# Substitutions in a minibinder against Imm1

The target was the immunity protein Imm1 from a Clostridiaceae bacterium.

Target sequence: MKKMIFDHFGGTDTCSTPEEAEKVFSCTVNGVNSFWISDGQHPVLSILVKDELAYAILFPDEGSAGIQAYADEPPEGDSTVFYINTPAEEIAICNEYVIPKPVAKQIMLEFMETQSLPDFLEWEEL

Starting binder sequence: SIAEYIVEQVRQVLKEILSEIVEELRPIKDPQVRLELIMKAQAEAYNILFDLRKRLEKIEERLSQ

Structure prediction before any mutation:
């Protein structure tokens, strides 16, 4: 597994094993977090977490708009509020892109291994 | 270390700037346009901090010789 740098609300951590990554990914501030994950260069993976819900977007190159994951079974309603930058700054995500946190964890683990988009979901360019 | 301290100080400044950007973008009605702009700004901030860390670590290495 490749050494990856996780920047999140709790600080900056370096992870080189699945166990280390899972421990960092479980960190939250009042149930929320914003993870930015890379080996120091593109691609960069970002995952927003709120309780058992998440949003995942990959930036393949500098300046790209990002490629976000589609939900197979979106939650009811139109949108879900996540937090970015600080644990108090809101961002609304359309529920079509709101995935279960365990699915986002799988995305993270496969990204750490391959630095690419996992095939088990659909992805959409912003 | 001095590098870690400087990186953290810059991170705090970038958080303030990103908060101002998010507030400037709040009136945008199209949620996908707003999301794209916010996420681009966050990605740029992340890249700035990473480049800064690399540059400072190189300087510290030279000074330790």
């Amino acid at each position: 597994m490749k050494k990856m740098i996780f920047d999140h609300f709790g600080g900056t951590d370096t992870c080189s094993t699945p166990e280390e990554a899972e421990k960092v990914f479980s960190c939250t501030v009042n149930g929320v977090n914003s993870f930015w994950i890379s080996d120091g260069q593109h691609p960069v993976l970002s995952i927003l977490v709120k309780d058992e819900l998440a949003y995942a977007i990959l930036f393949p190159d500098e300046g790209s708009a990002g490629i976000q994951a589609y939900a197979d079974e979106p939650p009811e309603g139109d949108s879900t509020v996540f937090y970015i930058n600080t644990p108090a700054e809101e961002i609304a995500i359309c529920n079509e892109y709101v995935i279960p946190k365990p699915v986002a964890k799988q995305i993270m683990l496969e990204f750490m291994e391959t630095q690419s988009l996992p095939d088990f979901l659909e992805w959409e360019e912003l | 270390s001095i590098a870690e301290y400087i990186v953290e100080q810059v991170r705090q400044v970038l958080k303030e700037i990103l908060s101002e950007i998010v507030e400037e973008l709040r009136p945008i009605k199209d949620p996908q346009v707003r999301l794209e702009l916010i996420m681009k700004a966050q990605a740029e901030a992340y890249n700035i901090l990473f480049d800064l860390r690399k540059r400072l670590e190189k300087i510290e290495e030279r000074l330790s010789q």

All structures and binding effects described here were predicted by computation, and none was measured in an experiment.

## Helix 2 and the strands around target Trp36

The first step, A43W, ranked far worse than the starting design. Binder Ala43, midway along helix 2, lay against target Trp36 and Phe59, and with tryptophan there the binder could not be placed with confidence. A methyl group resting on aromatic rings probably left no room for an indole.

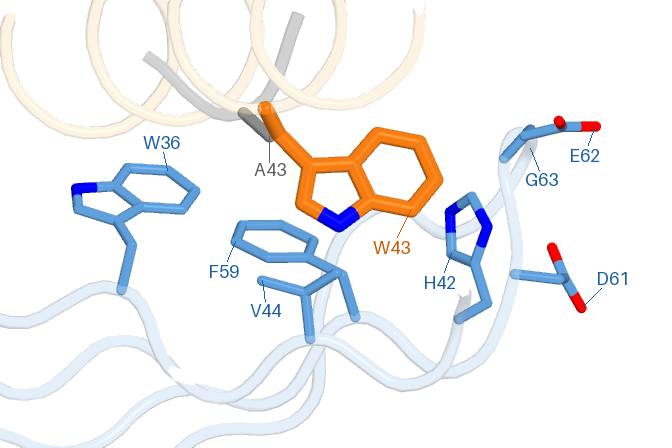
A43W, with the old side chain in gray, the new one in orange, and target residues including Trp36, His42 and Phe59 in blue. Only one of the repeated predictions is pictured each time, with dashes for its possible hydrogen bonds; the text goes by what most predictions agree on, which may be fewer bonds.

Q32I/Y46K ranked worse than the start. Binder Tyr46 had lain across target Asp7, Trp36, Ser38 and Val44, hydrogen bonding to Ser38. The variant docked differently: Lys46 met target Cys94 and formed a salt bridge with Glu96, while Ile32, replacing a peripheral glutamine, settled on target Trp36, Ile84 and Asn85. Either substitution could have driven the move.

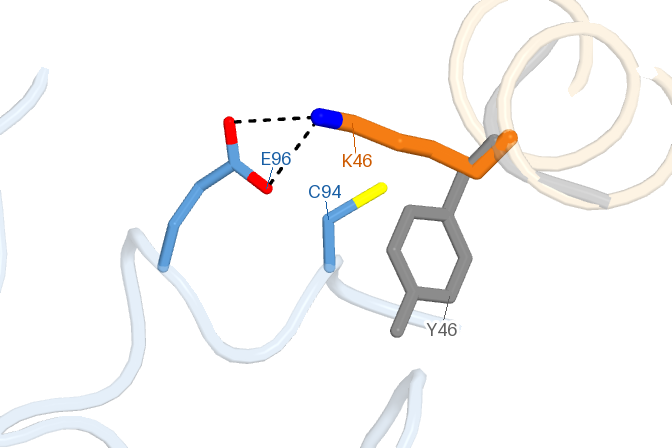
Y46K near target Cys94 and Glu96, with the old binder laid onto the new pose.

Q42E also ranked worse. Like the glutamine before it, binder Glu42 touched target Trp36, Ile84 and Asn85, but binder Tyr46 lost part of its hold on target Ser38, and binder Glu36 left target Ala65. The two side chains are nearly the same shape, so the cost may have come from placing a charge against a largely nonpolar patch.

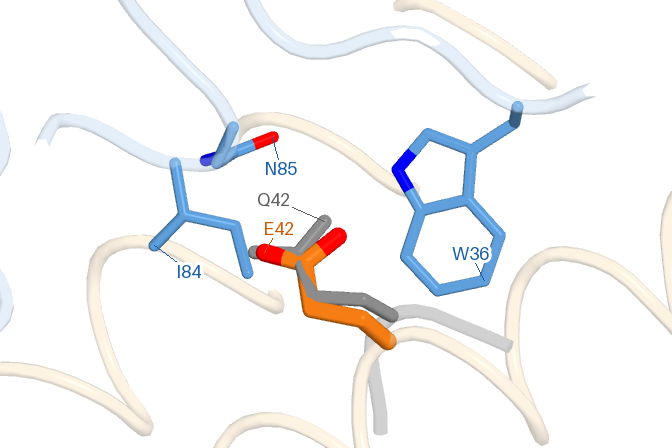
Q42E beside target Trp36, Ile84 and Asn85.

With Y46R/F50R the design ranked worse, and the start remained the incumbent. Binder Phe50, a turn beyond Tyr46, had covered target Ile5, Asp39 and Gly40. Trading both rings for flexible cations left no reliable docking, perhaps because too much nonpolar packing went at once.

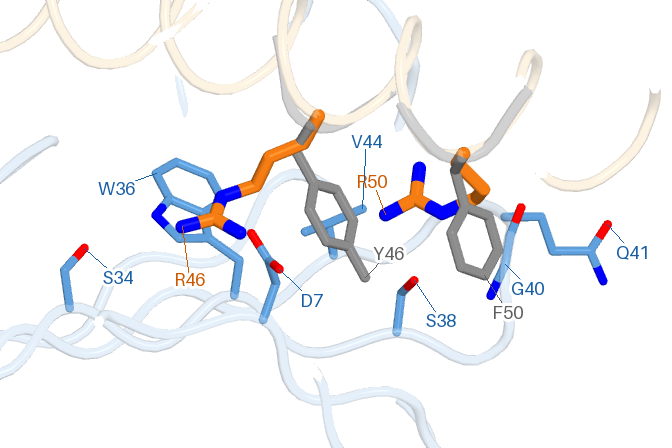
Y46R/F50R laid onto the earlier design's pose, near target Asp7, Trp36, Ser38 and Gly40.

Q42A ranked far better and became the incumbent. Binder Ala42 still reached target Trp36 and Ile84 but no longer touched Asn85. Elsewhere, binder Arg26 gained a hydrogen bond to the backbone of target Glu90, and binder Pro31 and Gln32 met target Cys94 and Tyr97, respectively. Some contact with target Ser38 and Asp39 was given up. The likely reading is that glutamine had crowded this spot and that trimming it let the helices settle more comfortably.

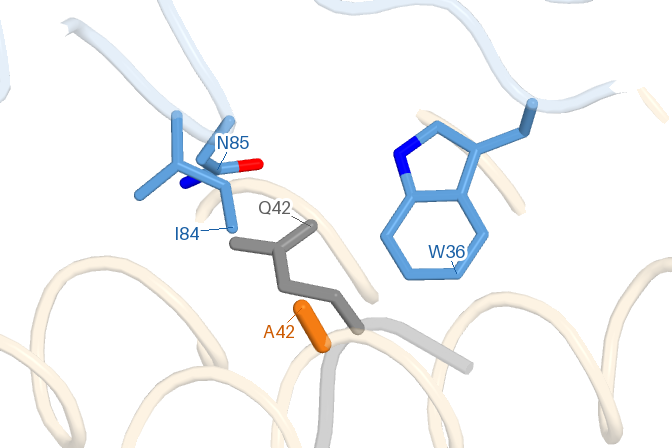
Q42A beside target Trp36, Ile84 and Asn85.

## The rim and the helix 1 face

K54S ranked about the same and was not kept. Binder Lys54, farther along helix 2, had only grazed target Gly40, and serine made no lasting contact, so there seems to have been little to lose.

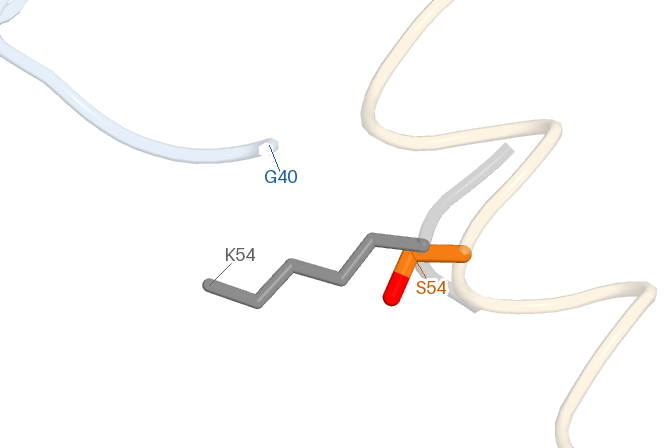
K54S near target Gly40.

The next step, V22N, ranked worse. Binder Val22 on helix 1 had brushed target Glu89, and asparagine made similarly faint contact with Glu89 and Glu90. However, the contacts recently gained by binder Arg26, Pro31 and Gln32 all disappeared. A nonpolar side chain here may support the packing of the two helices beside the target's loop, a job for which asparagine is poorly suited.

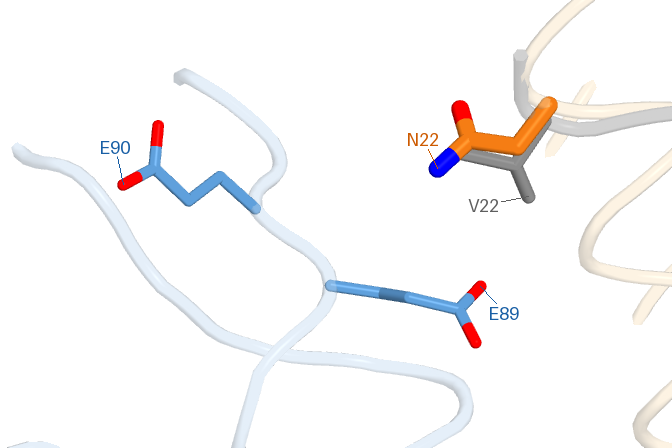
V22N near target Glu89 and Glu90.

S19Q ranked worse too. The short hydroxyl side chain of binder Ser19 had hydrogen bonded to target Asn85 and Glu89. Glutamine merely leaned on Glu89, and the bond from binder Arg26 to target Glu90 was lost. Although still polar, the longer side chain probably overshot its partners.

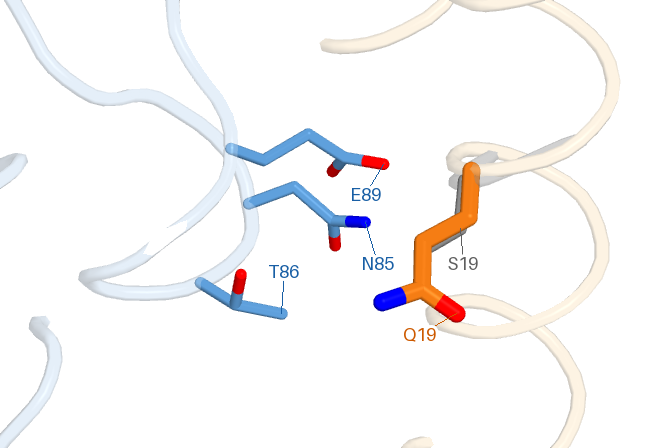
S19Q beside target Asn85, Thr86 and Glu89.

R34D/F50Y ranked far worse. Binder Arg34 had skimmed target Ala92, whereas aspartate made no stable contact; Tyr50 kept the phenylalanine's contact with target Gly40 and added Ile5. New hydrogen bonds reached the backbone of target His8 and Asn85, but those to Thr12 and Glu90 went. These mixed changes do not explain so large a drop. Aspartate's reversed charge and low helix propensity may have mattered, but neither substitution was tested alone.

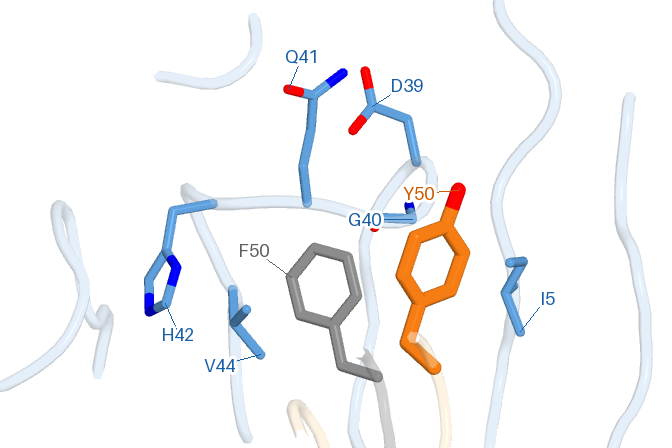
F50Y among target residues including Ile5, Gly40 and His42.

E16R/V22I ranked better, and both substitutions were carried forward. Binder position 16 had no persistent target contact as either glutamate or arginine. Ile22 lightly touched target Ile84 and Asn85 as well as Glu89, while binder Pro31 came away from target Cys94. The extra carbon may have filled space beside the loop, or the charge reversal may have suited an acidic target; the pair did not separate these effects.

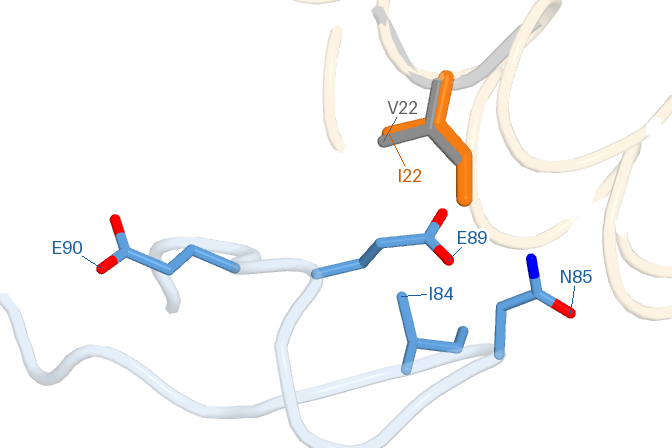
V22I near target Ile84, Asn85, Glu89 and Glu90.

Against this new incumbent, L18K/R53E ranked far worse. Binder Leu18 had rested on target Asn85, and lysine kept that contact and added a hydrogen bond. Binder Arg53, however, had formed a salt bridge with target Asp7, which glutamate could not replace. The binder shifted, parting its Ala42 from target Ile84 and losing the Arg26 hydrogen bond. Both the broken ion pair and the new charge at a leucine site were plausible causes.

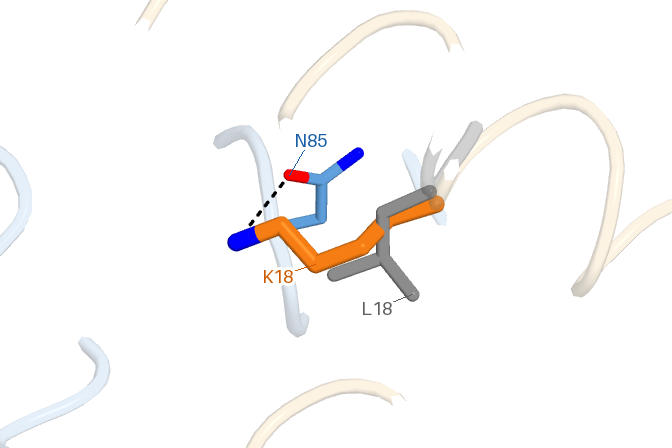
L18K beside target Asn85.

## Along helix 2 and its neighbor at position 22

Q32R ranked worse. Binder Gln32, near the start of helix 2, had made glancing contacts around target Gln68, Tyr97 and Leu126. Arginine turned up against target Asp7 and Trp36 in a different binding arrangement. Even a lightly engaged position could thus redirect the model, possibly by making a competing site more attractive.

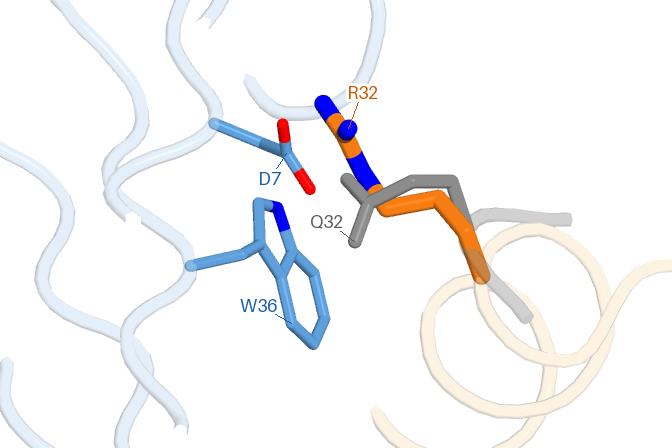
Q32R near target Asp7 and Trp36, with the old binder laid onto the new pose.

I22V/A42Q, which restored two starting residues, ranked far worse. Binder Val22 had no consistent target contact, and Gln42 again pressed on target Asn85. Binder Tyr46 regained its bond to the backbone of target Ser38 while binder Arg26 lost its bond to Glu90, reversing the trade seen with Q42A. That earlier single substitution suggests position 42 accounted for much of the loss.

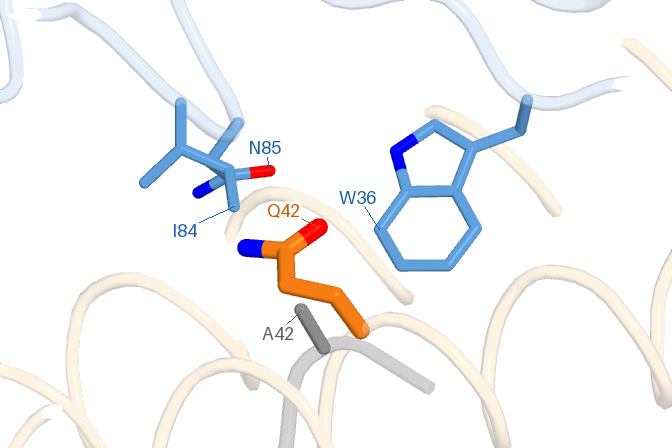
A42Q beside target Trp36, Ile84 and Asn85.

D51G left the ranking essentially unchanged, and the incumbent stayed. Binder Asp51 had sat near the like charge of target Glu62, and glycine made no regular contact. Either the repulsion was mild, or its relief was offset by glycine's tendency to loosen a helix.

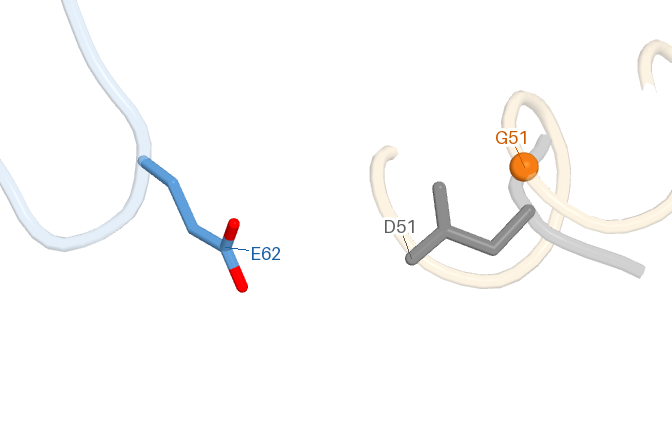
D51G near target Glu62.

A42Y ranked worse. Binder Tyr42 kept alanine's contacts with target Trp36 and Ile84, and also lay against Asn85, hydrogen bonding to its side chain and backbone. Binder Met39 and Tyr46 gained contacts as well. In exchange, binder Leu18 left target Asn85, binder Ala43 left target Trp36, and the Arg26 bond broke. The ring apparently made its own interactions at the expense of the surrounding fit.

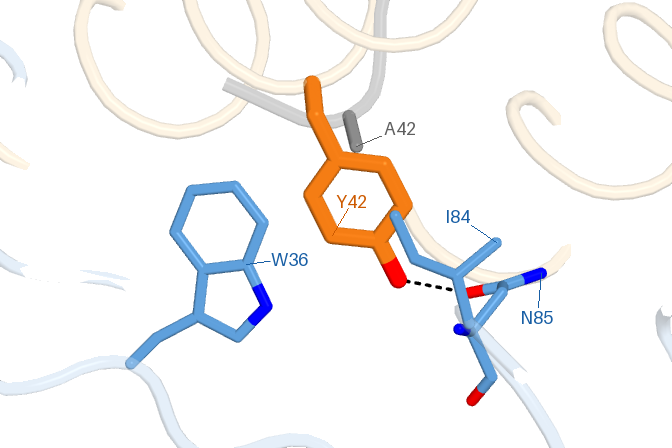
A42Y beside target Trp36, Ile84 and Asn85.

The pair I22N/Q32M likewise ranked worse. Both binder residues had been only lightly engaged, but in a new docking Asn22 bonded to the backbone of target Glu62 and Gly63, and Met32 lay on target Trp36. Asparagine at 22 had already fared poorly alone, and methionine at 32 went to the same tryptophan as isoleucine and arginine had, so both may have contributed.

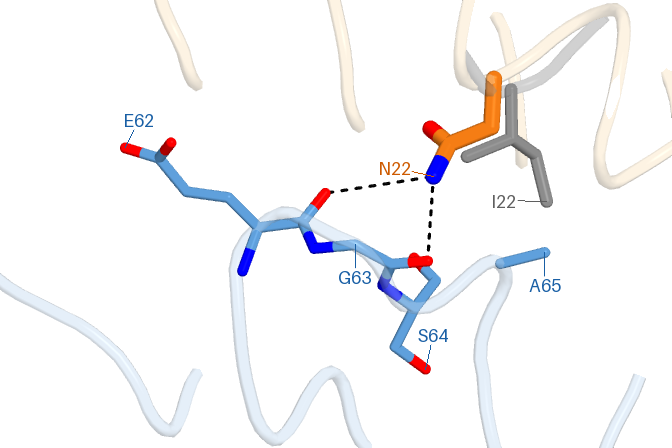
I22N near target Glu62, Gly63, Ser64 and Ala65, with the old binder laid onto the new pose.

## The target surface from Ser38 to Val44

F50M ranked better and became the incumbent. By this stage binder Phe50 lay against target Gly40 and His42. Methionine kept Gly40 and exchanged His42 for Gln41 and Val44. A flexible, unbranched nonpolar chain probably followed this loop and the adjoining strand more closely than a rigid ring could.

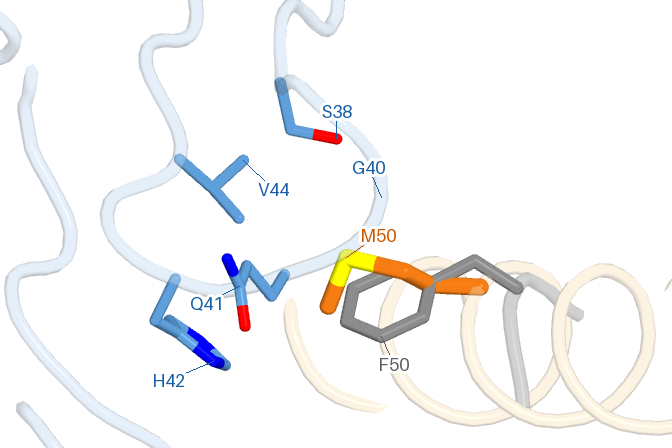
F50M among target Ser38, Gly40, Gln41, His42 and Val44.

Y46L ranked far worse. Binder Tyr46 had still spanned target Asp7, Trp36, Ser38 and Val44, with a hydrogen bond to Ser38. With leucine the binder reoriented, carrying that position over to target Gln68, Tyr97 and Leu126. Hydrophobicity alone seemed insufficient at a site that accommodated both a flat ring and a hydroxyl.

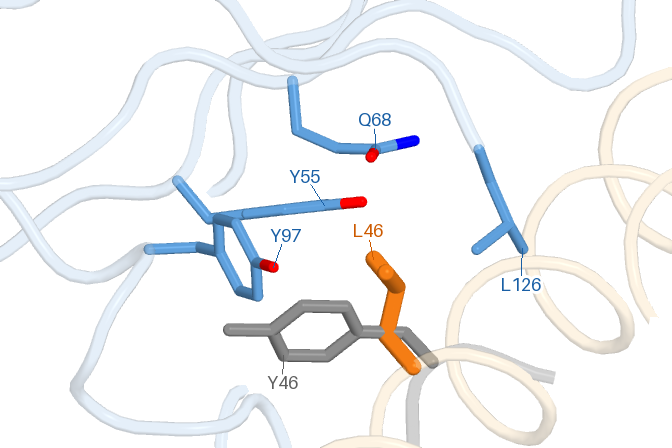
Y46L near target Tyr55, Gln68, Tyr97 and Leu126, with the old binder laid onto the new pose.

At the same position, Y46E ranked worse and was not kept. The docking changed again, with binder Glu46 hydrogen bonding to target Gln68 and Tyr97, touching Leu126 and sitting near the like charge of Glu96. In the tyrosine's old site, a carboxylate would presumably have been repelled by target Asp7 and offered little packing to Trp36.

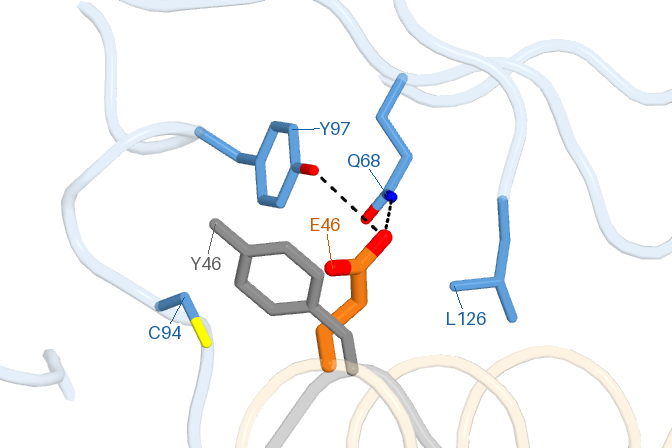
Y46E near target Gln68, Cys94, Tyr97 and Leu126, with the old binder laid onto the new pose.

## The whole interface

The best design carried E16R/V22I/Q42A/F50M. It ranked far better than the start, and its interface was predicted with confidence.

Final binder sequence: SIAEYIVEQVRQVLKRILSEIIEELRPIKDPQVRLELIMKAAAEAYNILMDLRKRLEKIEERLSQ

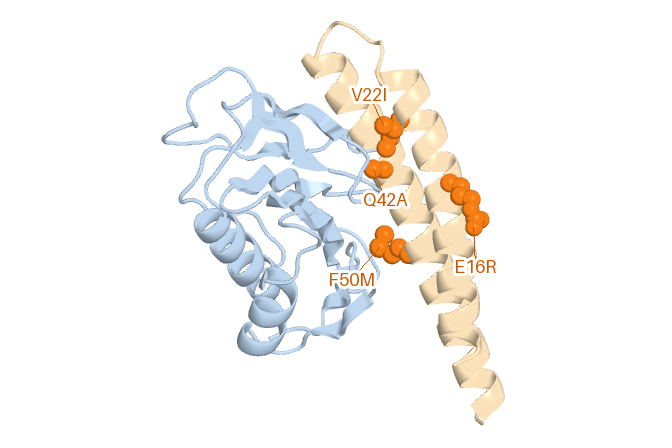
The final complex, with the target in pale blue, the binder in pale orange, and the side chains that differ from the start as orange spheres.

The predictions favored a binder that laid a mostly nonpolar face of helix 2 across the strands around target Trp36. Binder Met39 sat among target Trp36, Ile57, Phe59 and Ile84, while binder Leu35 and Ile38 covered target Ile91, although none of these three was varied. Beside them, alanine was preferred at 42 and 43, with the small side chain at 42 giving the clearest gain. Tyrosine was the only residue tried at 46 that held the pose, and methionine was preferred to phenylalanine at 50.

Around that core, the favored arrangement had binder Lys15, Leu18 and a short polar Ser19 against target Asn85, with an aliphatic residue at 22. Binder Arg26 bonded to the backbone of target Glu90, a contact that many poorer variants lost. At the other end, binder Asn47 bonded to target His42 and binder Arg53 paired with target Asp7. Binder positions 51 and 54 each tolerated a smaller residue.

The models argued against bulk at 42 or 43, charge at 42 or 46, a longer side chain at 19, asparagine at 22 and the replacements tried for binder Gln32. Added hydrogen bonds or salt bridges did not improve predicted binding when they came with a displaced binder or disturbed packing around target Trp36.